# Side-chain requirements of a minibinder against a replication factor C protein

The target was a replication factor C C-terminal domain-containing protein from flowering plants (Mesangiospermae), possibly represented by a single domain. Its binding site combined an exposed strand with neighbouring loops and helices.

Target sequence: METYSKVTRFFFICNYISRIIEPLASRCAKFRFKPLTEDIMSNRILYICQEEGLSLDSDALATLSSISQGDLRRAITYLQSAARLFGSSISSRDLISVSGVIPEDVVQALYSACRSGNFDLADKEVKNVIAEGYPVSQMLSQLFDLVVEADDMSDEQKARICKKLGEADKCLVDGADEYLQLLDVASKTMQALCNLPQELSYES

Starting binder, 84 residues: GFEYEFRFSENATARAKIEGEFFVIRLKMDGETAFLAIETDSREIRKDLYRIAIRVIEEYAGGEPSIDEILSEFMERVYERYFQ

Computed backbone of the complex, before any changes:
């Protein structure tokens, strides 16, 4: 994310946690949004469902809480979308469908292909993501989370990959082709994971 | 090198590091991980960011800080130093 600095001396790379304060913008607002606790969020979701005539079982409620990541506004958006598409009785599957959440094994398969250094395998996994109809922006988000949590990368590798993830996400918002963007991400991820540290002075 | 790690509790750690053209903060607290990297080609700015981060982390050393508290304070100091 880019900041107030017009001289572009700083390029900020941060994961998407909605409650993480954006540089200059959060400072201007002076108000910090905190994620709701699971109980508070569940009670608010159930109240909204009652007011809107929506039916959620416990599995659907748990799914909604999980995919919303503590963001009530996101939860309400998913509910409204699911209600519009599937009716007043909303299942876990309906919520997953409107969220665009990608199965973990699909995310891991692409990541493993990148780590292997095998471009043909990475291209195959990218094509599979496209063929299955998964939103590429969602894949970028889930890859971001995976990279942040990884124990087998240096911070420089993480930063390089996450920078590319952010750039690709911006390009997608601007209308870029999904296949080409995800392939470029995979290629850059592979380069970051397979490159030797060429600047050893940075480690000292 | 420029690597600093501090453990607030069994489930709360902070790390500040310079690696390549990046200054990085990683916070792991109660199963949640925050990662902030700042890219700049100025080695002196990276060193300055590193020192700021250590001071912020150490100001919370006696307590149980949240990710928000540390990152907010760090970014406020970066803003005050470099964005006038």
């Amino acid at each position: 994310m880019e900041t107030y600095s017009k001289v572009t001396r700083f390029f900020f790379i941060c994961n998407y946690i909605s409650r993480i304060i954006e540089p200059l913008a959060s400072r201007c607002a002076k108000f910090r949004f905190k994620p709701l606790t699971e109980d508070i969020m569940s009670n608010r979701i159930l109240y909204i469902c009652q007011e809107e005539g929506l039916s959620l079982d416990s599995d659907a409620l748990a799914t909604l809480s999980s995919i919303s990541q503590g963001d009530l506004r996101r939860a309400i958006t998913y509910l409204q979308s699911a209600a519009r598409l599937f009716g007043s009785s909303i299942s876990s599957r309906d919520l997953i469908s409107v969220s665009g959440v990608i199965p973990e094994d699909v995310v891991q398969a692409l990541y493993s292909a990148c780590r292997s250094g095998n471009f043909d395998l990475a291209d195959k996994e990218v094509k599979n993501v496209i063929a299955e109809g998964y939103p590429v922006s969602q894949m970028l988000s889930q890859l971001f989370d995976l990279v942040v949590e990884a124990d087998d990368m240096s911070d420089e590798q993480k930063a390089r990959i996450c920078k590319k993830l952010g750039e690709a996400d911006k390009c997608l918002v601007d209308g870029a082709d999904e296949y080409l963007q995800l392939l470029d991400v995979a290629s850059k991820t592979m380069q970051a994971l397979c490159n030797l540290p060429q600047e050893l002075s940075y480690e000292s | 090198g420029f690597e600093y790690e501090f453990r607030f509790s069994e489930n709360a750690t902070a790390r500040a590091k310079i690696e390549g053209e990046f200054f990085v903060i990683r916070l792991k607290m109660d199963g949640e991980t925050a990662f902030l990297a700042i890219e700049t080609d100025s080695r002196e700015i990276r060193k300055d960011l590193y020192r700021i981060a250590i001071r912020v982390i150490e100001e919370y050393a006696g307590g149980e800080p949240s990710i928000d508290e540390i990152l907010s304070e760090f970014m406020e100091r970066v803003y005050e130093r470099y964005f006038q």

Binder strand 4 paired with the target through backbone hydrogen bonds from F35, A37 and E39 to target N15, I13 and F11, respectively. The binder's sheet also met target residues between V148 and K163, while its helices covered target F10, F12 and L24. All structures and binding changes were computed by structure prediction, not measured.

Each trial mutated the working design, the best binder up to that point. Residues are the binder's unless identified as the target's.

## The margins of the interface

Trial 1 combined I25L, A34L and L71Y, and predicted binding was reduced. A34 on strand 4 had only grazed target N15, while I25 on strand 3 and L71 on helix 2 had no steady contacts. The variant could not be placed confidently, leaving the cause unclear.

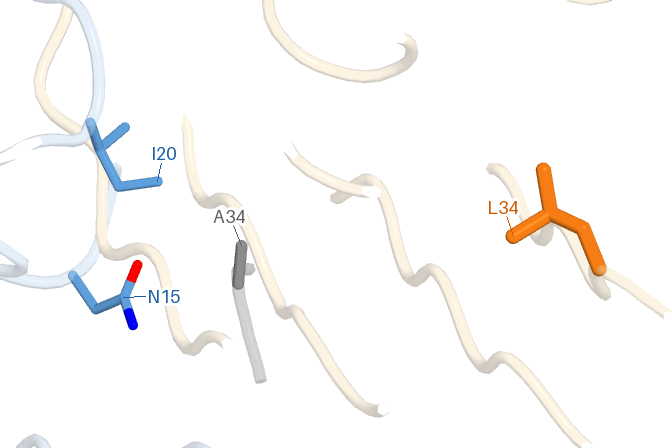
A34L overlaid on the earlier pose near target N15 and I20, with the old side chain gray, the new one orange and target residues blue. Only one of the repeated predictions is pictured each time, with dashes for its possible hydrogen bonds; the text counts only contacts that most of the models share.

In trial 2, E21D in a loop and Y50F on helix 1 were predicted to weaken binding. Neither original residue had held the target steadily and no reliable pose emerged, so the contacts offered no explanation.

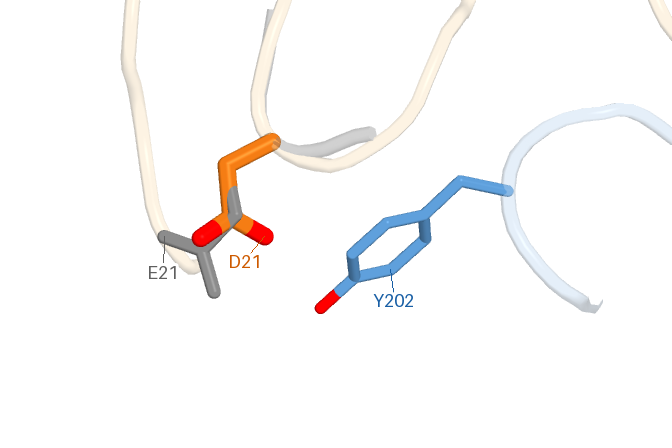
E21D overlaid on the earlier pose near target Y202.

Trial 3 introduced K17N, D68E and L71Y, which lowered predicted binding. K17 on strand 2 had brushed target D155, and D68 on helix 2 had formed a salt bridge with target R19. The longer glutamate may have disturbed that pairing, although the variant's placement was uncertain.

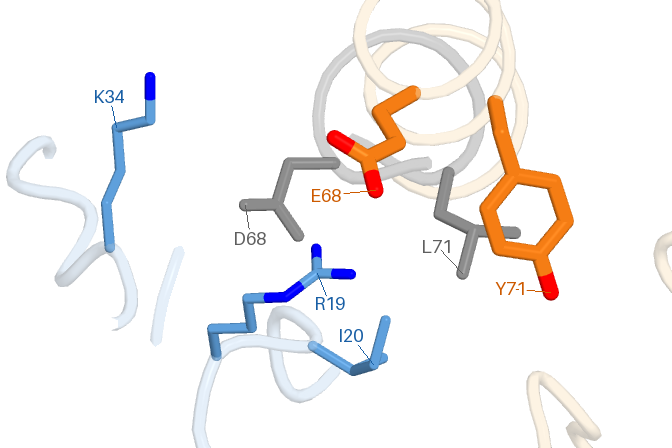
D68E and L71Y overlaid on the earlier pose near target R19, I20 and K34.

## Aromatic contacts of strand 4 and helix 2

With F35W and F83S in trial 4, predicted binding fell. F35 had rested against target V148, K158 and A159, and F83 on helix 2 against target F10, F12 and L24. No dependable pose remained. Tryptophan may have crowded the first patch, or the small, polar serine left the second uncovered.

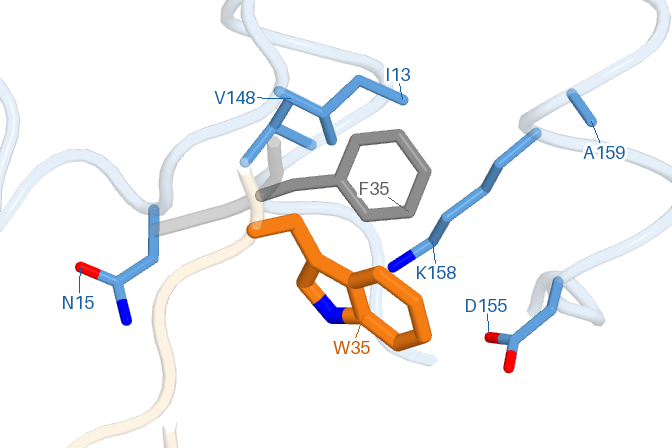
F35W among target N15, V148, K158 and A159.

Trial 5 tested F35M and F83L, and predicted binding was again reduced. Both side chains stayed hydrophobic, yet the complex was poorly defined, suggesting that at least one patch favored the shape of a phenyl ring.

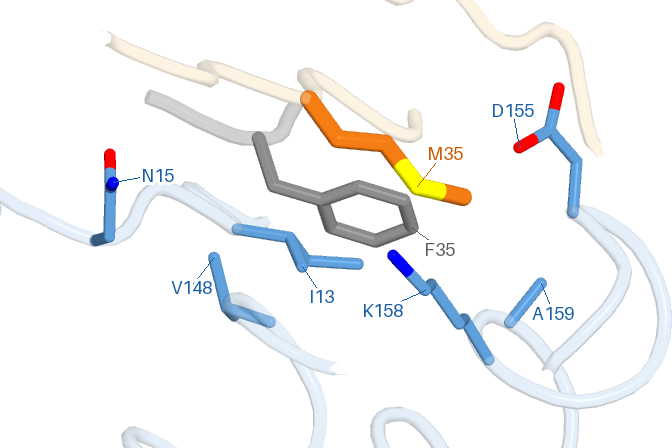
F35M among target N15, V148, K158 and A159.

## Helix 2 and the segment after the target strand

The mutations of trial 6, E32K, R43E and L71Y, were predicted to strengthen binding and entered the working design. None of the original residues had made steady contact. Now K32 on strand 4 lightly touched target E149, and Y71 just reached target C14 and R19, while E43 on helix 1 remained unengaged. Replacing an acid with a base near target E149 plausibly helped, but no mutation was isolated.

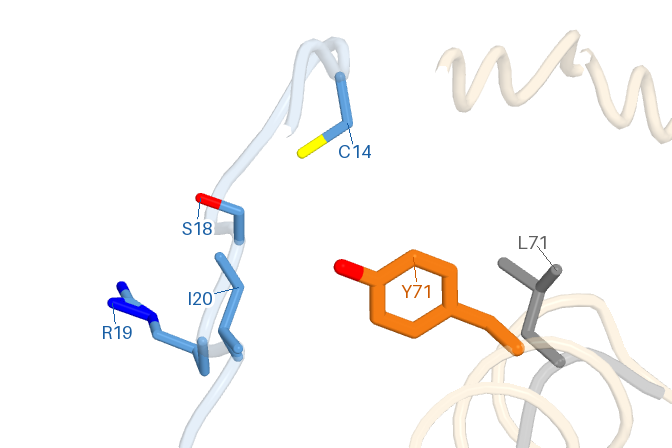
L71Y beside target C14, S18, R19 and I20.

Trial 7 added I18V, I25L and D68E; predicted binding improved, and all three were kept. D68 had by then lost its salt bridge, whereas E68 lay against target I20, perhaps owing to its extra methylene. Positions 18 and 25, on strands 2 and 3, made no steady contact before or after. A close approach between R26 and target K158 also disappeared, possibly easing repulsion between their positive charges.

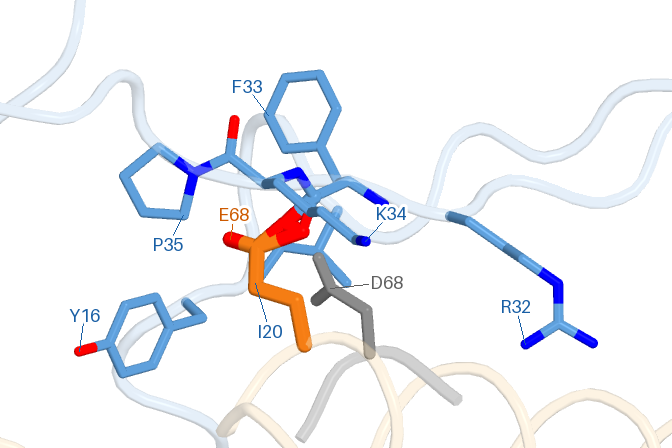
D68E near target Y16, I20 and K34.

## The paired strands

In trial 8, E19Q, F35Y and A37I sharply reduced predicted binding. E19 on strand 2 had hydrogen-bonded to the backbone of target D155 and E156, and A37 had fitted against target I13. A branched isoleucine there, or an added hydroxyl at position 35, may have obstructed strand pairing, but there was no reliable pose to confirm this.

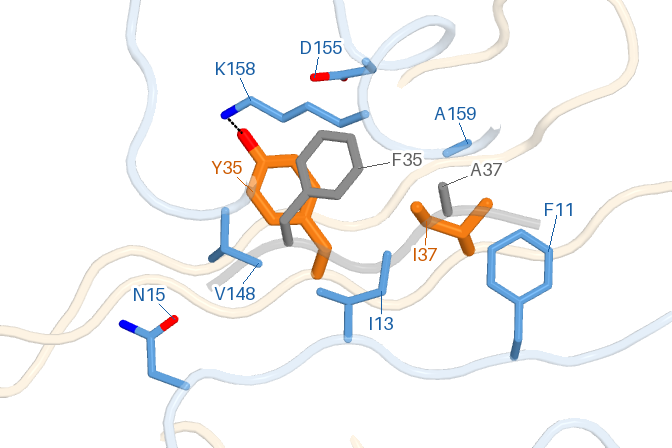
F35Y and A37I facing target I13, N15, V148 and A159.

Trial 9 paired E39R with E68L and was predicted to weaken binding greatly. E39 had formed a salt bridge with target K163, and E68 had contacted target I20. Although the new arrangement was unresolved, arginine probably turned attraction to that lysine into repulsion.

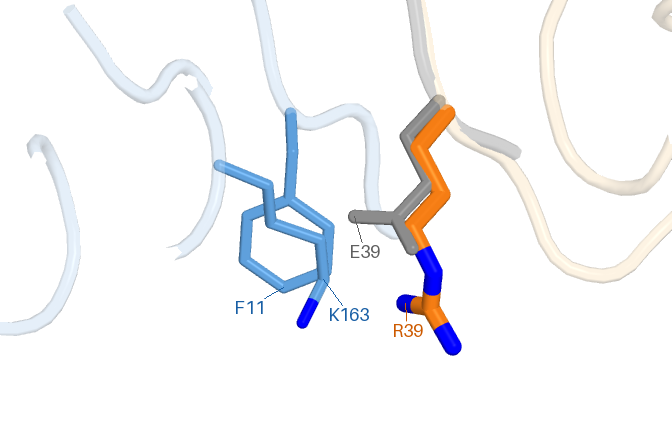
E39R beside target F11 and K163.

After F35T, S66D and M75I in trial 10, predicted binding was much reduced. M75 on helix 2 had covered target F12 and I21, while loop residue S66 had no steady partner. The binder could no longer be positioned with confidence. Threonine was probably too small to replace the F35 ring, and isoleucine may have lacked methionine's reach.

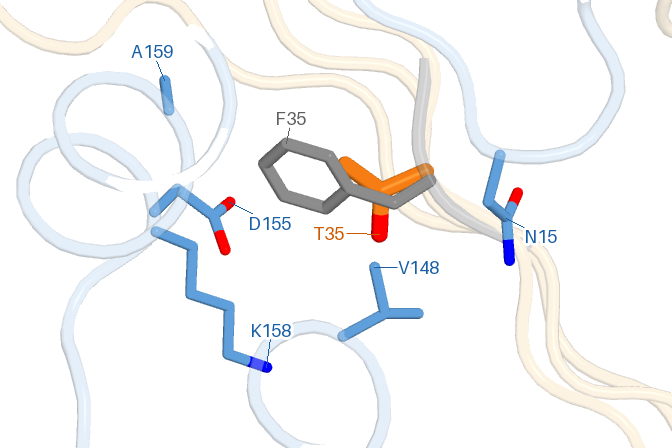
F35T overlaid on the earlier pose near target V148, K158 and A159.

## The flanks of the binder's sheet

Trial 11 brought R26T and A34L, which improved predicted binding and were carried forward. A34 had by then settled against target Y16, and the larger leucine reached both target C14 and Y16, plausibly burying more nonpolar surface. Meanwhile, L36 lost its packing against target C14, and I67 against target Y16. Position 26 on strand 3 had no steady contact either way, though an indirect contribution remained possible.

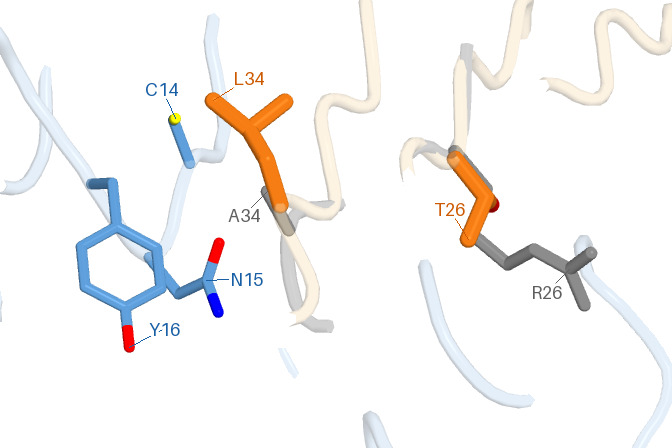
A34L and R26T with target C14, N15 and Y16.

In trial 12, F6L and K17N were predicted to strengthen binding, and both joined the working design. K17 had simply leaned on target D155, whereas the shorter N17 also hydrogen-bonded to it, suggesting that geometry mattered more than charge here. E19 regained a hydrogen bond to target S154, and R15 no longer lay close to the like-charged target K158. Position 6 on strand 1 stayed without a steady contact.

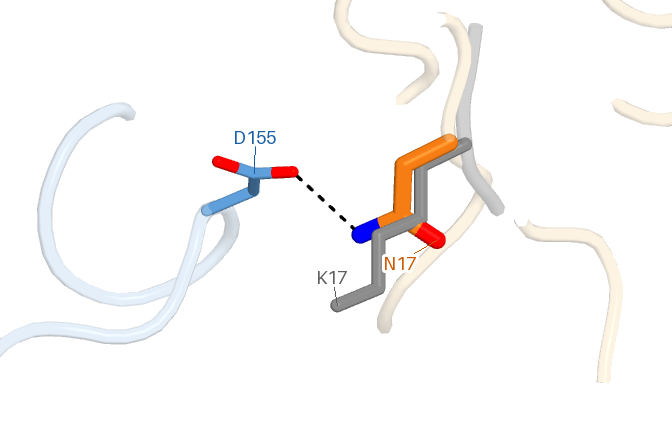
K17N beside target D155.

## Strand 4 and the nearby loops

Trial 13 introduced K32E and T40P, and predicted binding dropped steeply. K32 had only skimmed target Y16, as loop residue T40 had target T8 and R9. No trustworthy pose resulted. Proline may have distorted the backbone next to E39, or the restored acid may have been repelled by target E149.

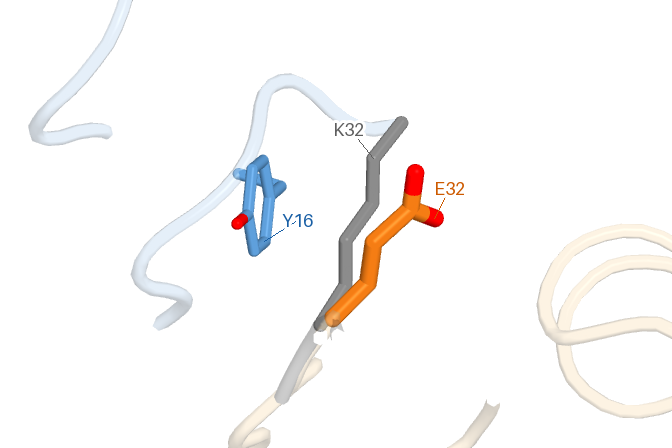
K32E overlaid on the earlier pose near target Y16.

Together, F22E, F35R and T40Q in trial 14 were predicted to weaken binding severely. F22 on strand 3 had lain against target I13, E156, A159 and R160, and the contacts of F35 now included target C162. Placing charges where two rings had packed was probably costly, consistent with the absence of a well-defined complex.

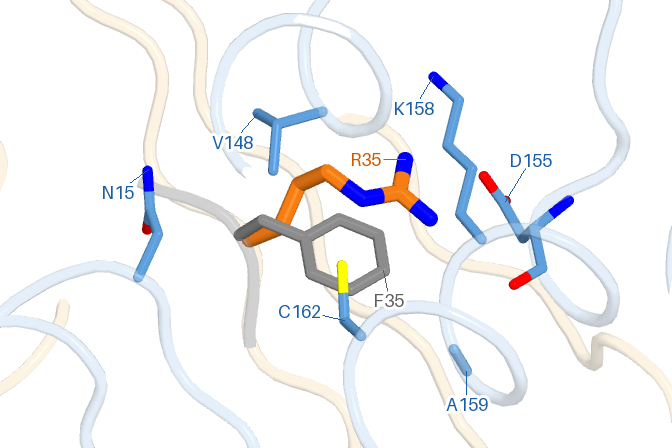
F35R overlaid on the earlier pose near target V148, K158, A159 and C162.

Trial 15 combined G20I, E39S and F83Y, leaving predicted binding far weaker. The binder shifted, and S39 retained neither the salt bridge to target K163 nor the backbone bond to target F11. Y83 met target I21 instead of target F10 and L24, while loop position 20 still grazed target E156. New contacts from E21 and F22 to target K163 apparently did not compensate, as N17 and E19 also lost contacts around target S154 and D155.

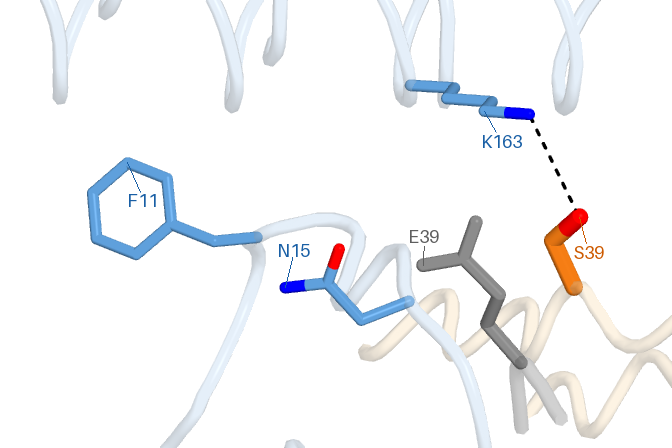
E39S with target F11, N15 and K163.

With F35Y and L36R in trial 16, predicted binding was greatly reduced. L36 had lightly touched target F12, I13 and C14, a nonpolar stretch likely to suit arginine poorly. The tyrosine hydroxyl may also have lacked room where F35 had packed, although the pose was too uncertain to tell.

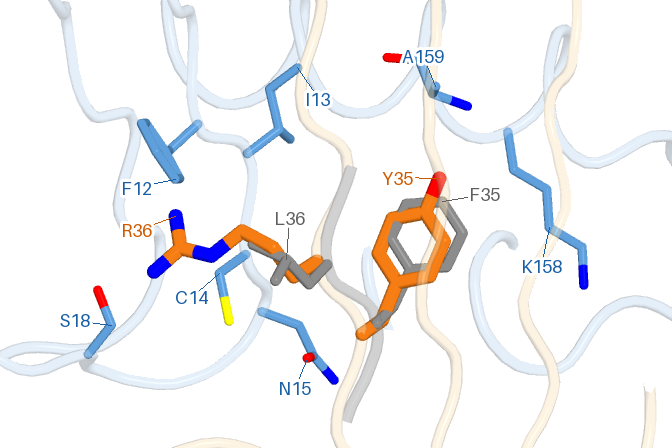
F35Y and L36R overlaid on the earlier pose near target F12, C14, K158 and A159.

Trial 17 tested T33W and E39Y, which caused a large loss of predicted binding. T33 had hydrogen-bonded to target N15 and E149 and nestled against target V148. The variant found no convincing placement. Tryptophan was probably too bulky for that position, and tyrosine could not reproduce the salt bridge from E39 to target K163.

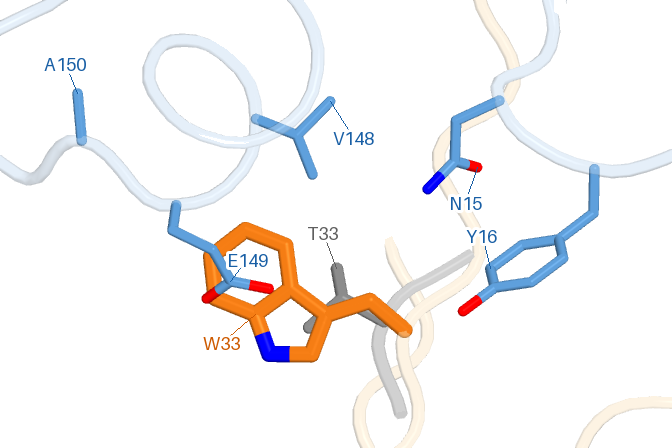
T33W overlaid on the earlier pose near target N15, V148 and E149.

## The interface as a whole

The best design was that of trial 12, with predicted binding much improved over the start and a confidently modelled interface. It carried F6L, K17N, I18V, I25L, R26T, E32K, A34L, R43E, D68E and L71Y.

Final sequence: GFEYELRFSENATARANVEGEFFVLTLKMDGKTLFLAIETDSEEIRKDLYRIAIRVIEEYAGGEPSIEEIYSEFMERVYERYFQ

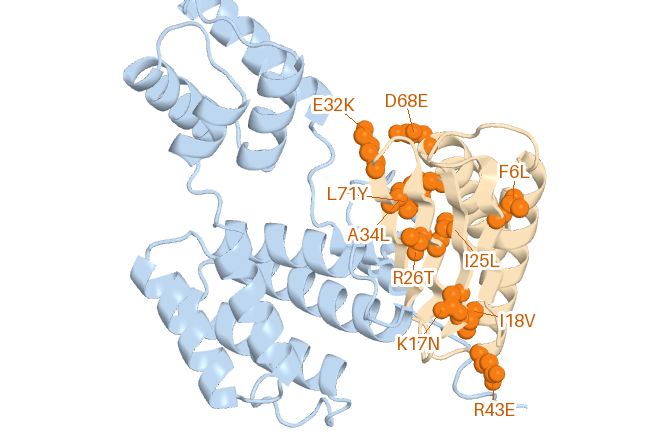
The final complex, with the target pale blue, the binder pale orange and side chains that differ from the start as orange spheres.

Every mutation rejected in trials 1 and 3 was eventually retained in another combination, so a loss in one group did not rule out its members.

The predictions favored a binder that paired with the target strand and kept a small polar T33, a phenyl ring at F35, a compact A37 and an acidic E39 opposite target K163. Around this core, F22 met a target helix, while hydrophobic I38, I45, M75, Y82 and F83 covered the patch formed by target F10 and F12. The favored combinations added contacts at the edges: leucine at 34 against target C14 and Y16, asparagine at 17 bonded to target D155, and tyrosine at 71, which ultimately hydrogen-bonded to target S18.

The changes to avoid were replacements of F35, E39 or F83, since every variant containing one had reduced predicted binding, although none was tested alone. More tentatively, the predictions disfavored bulk at 33 and 37, charge at 22 and 36, and proline at 40.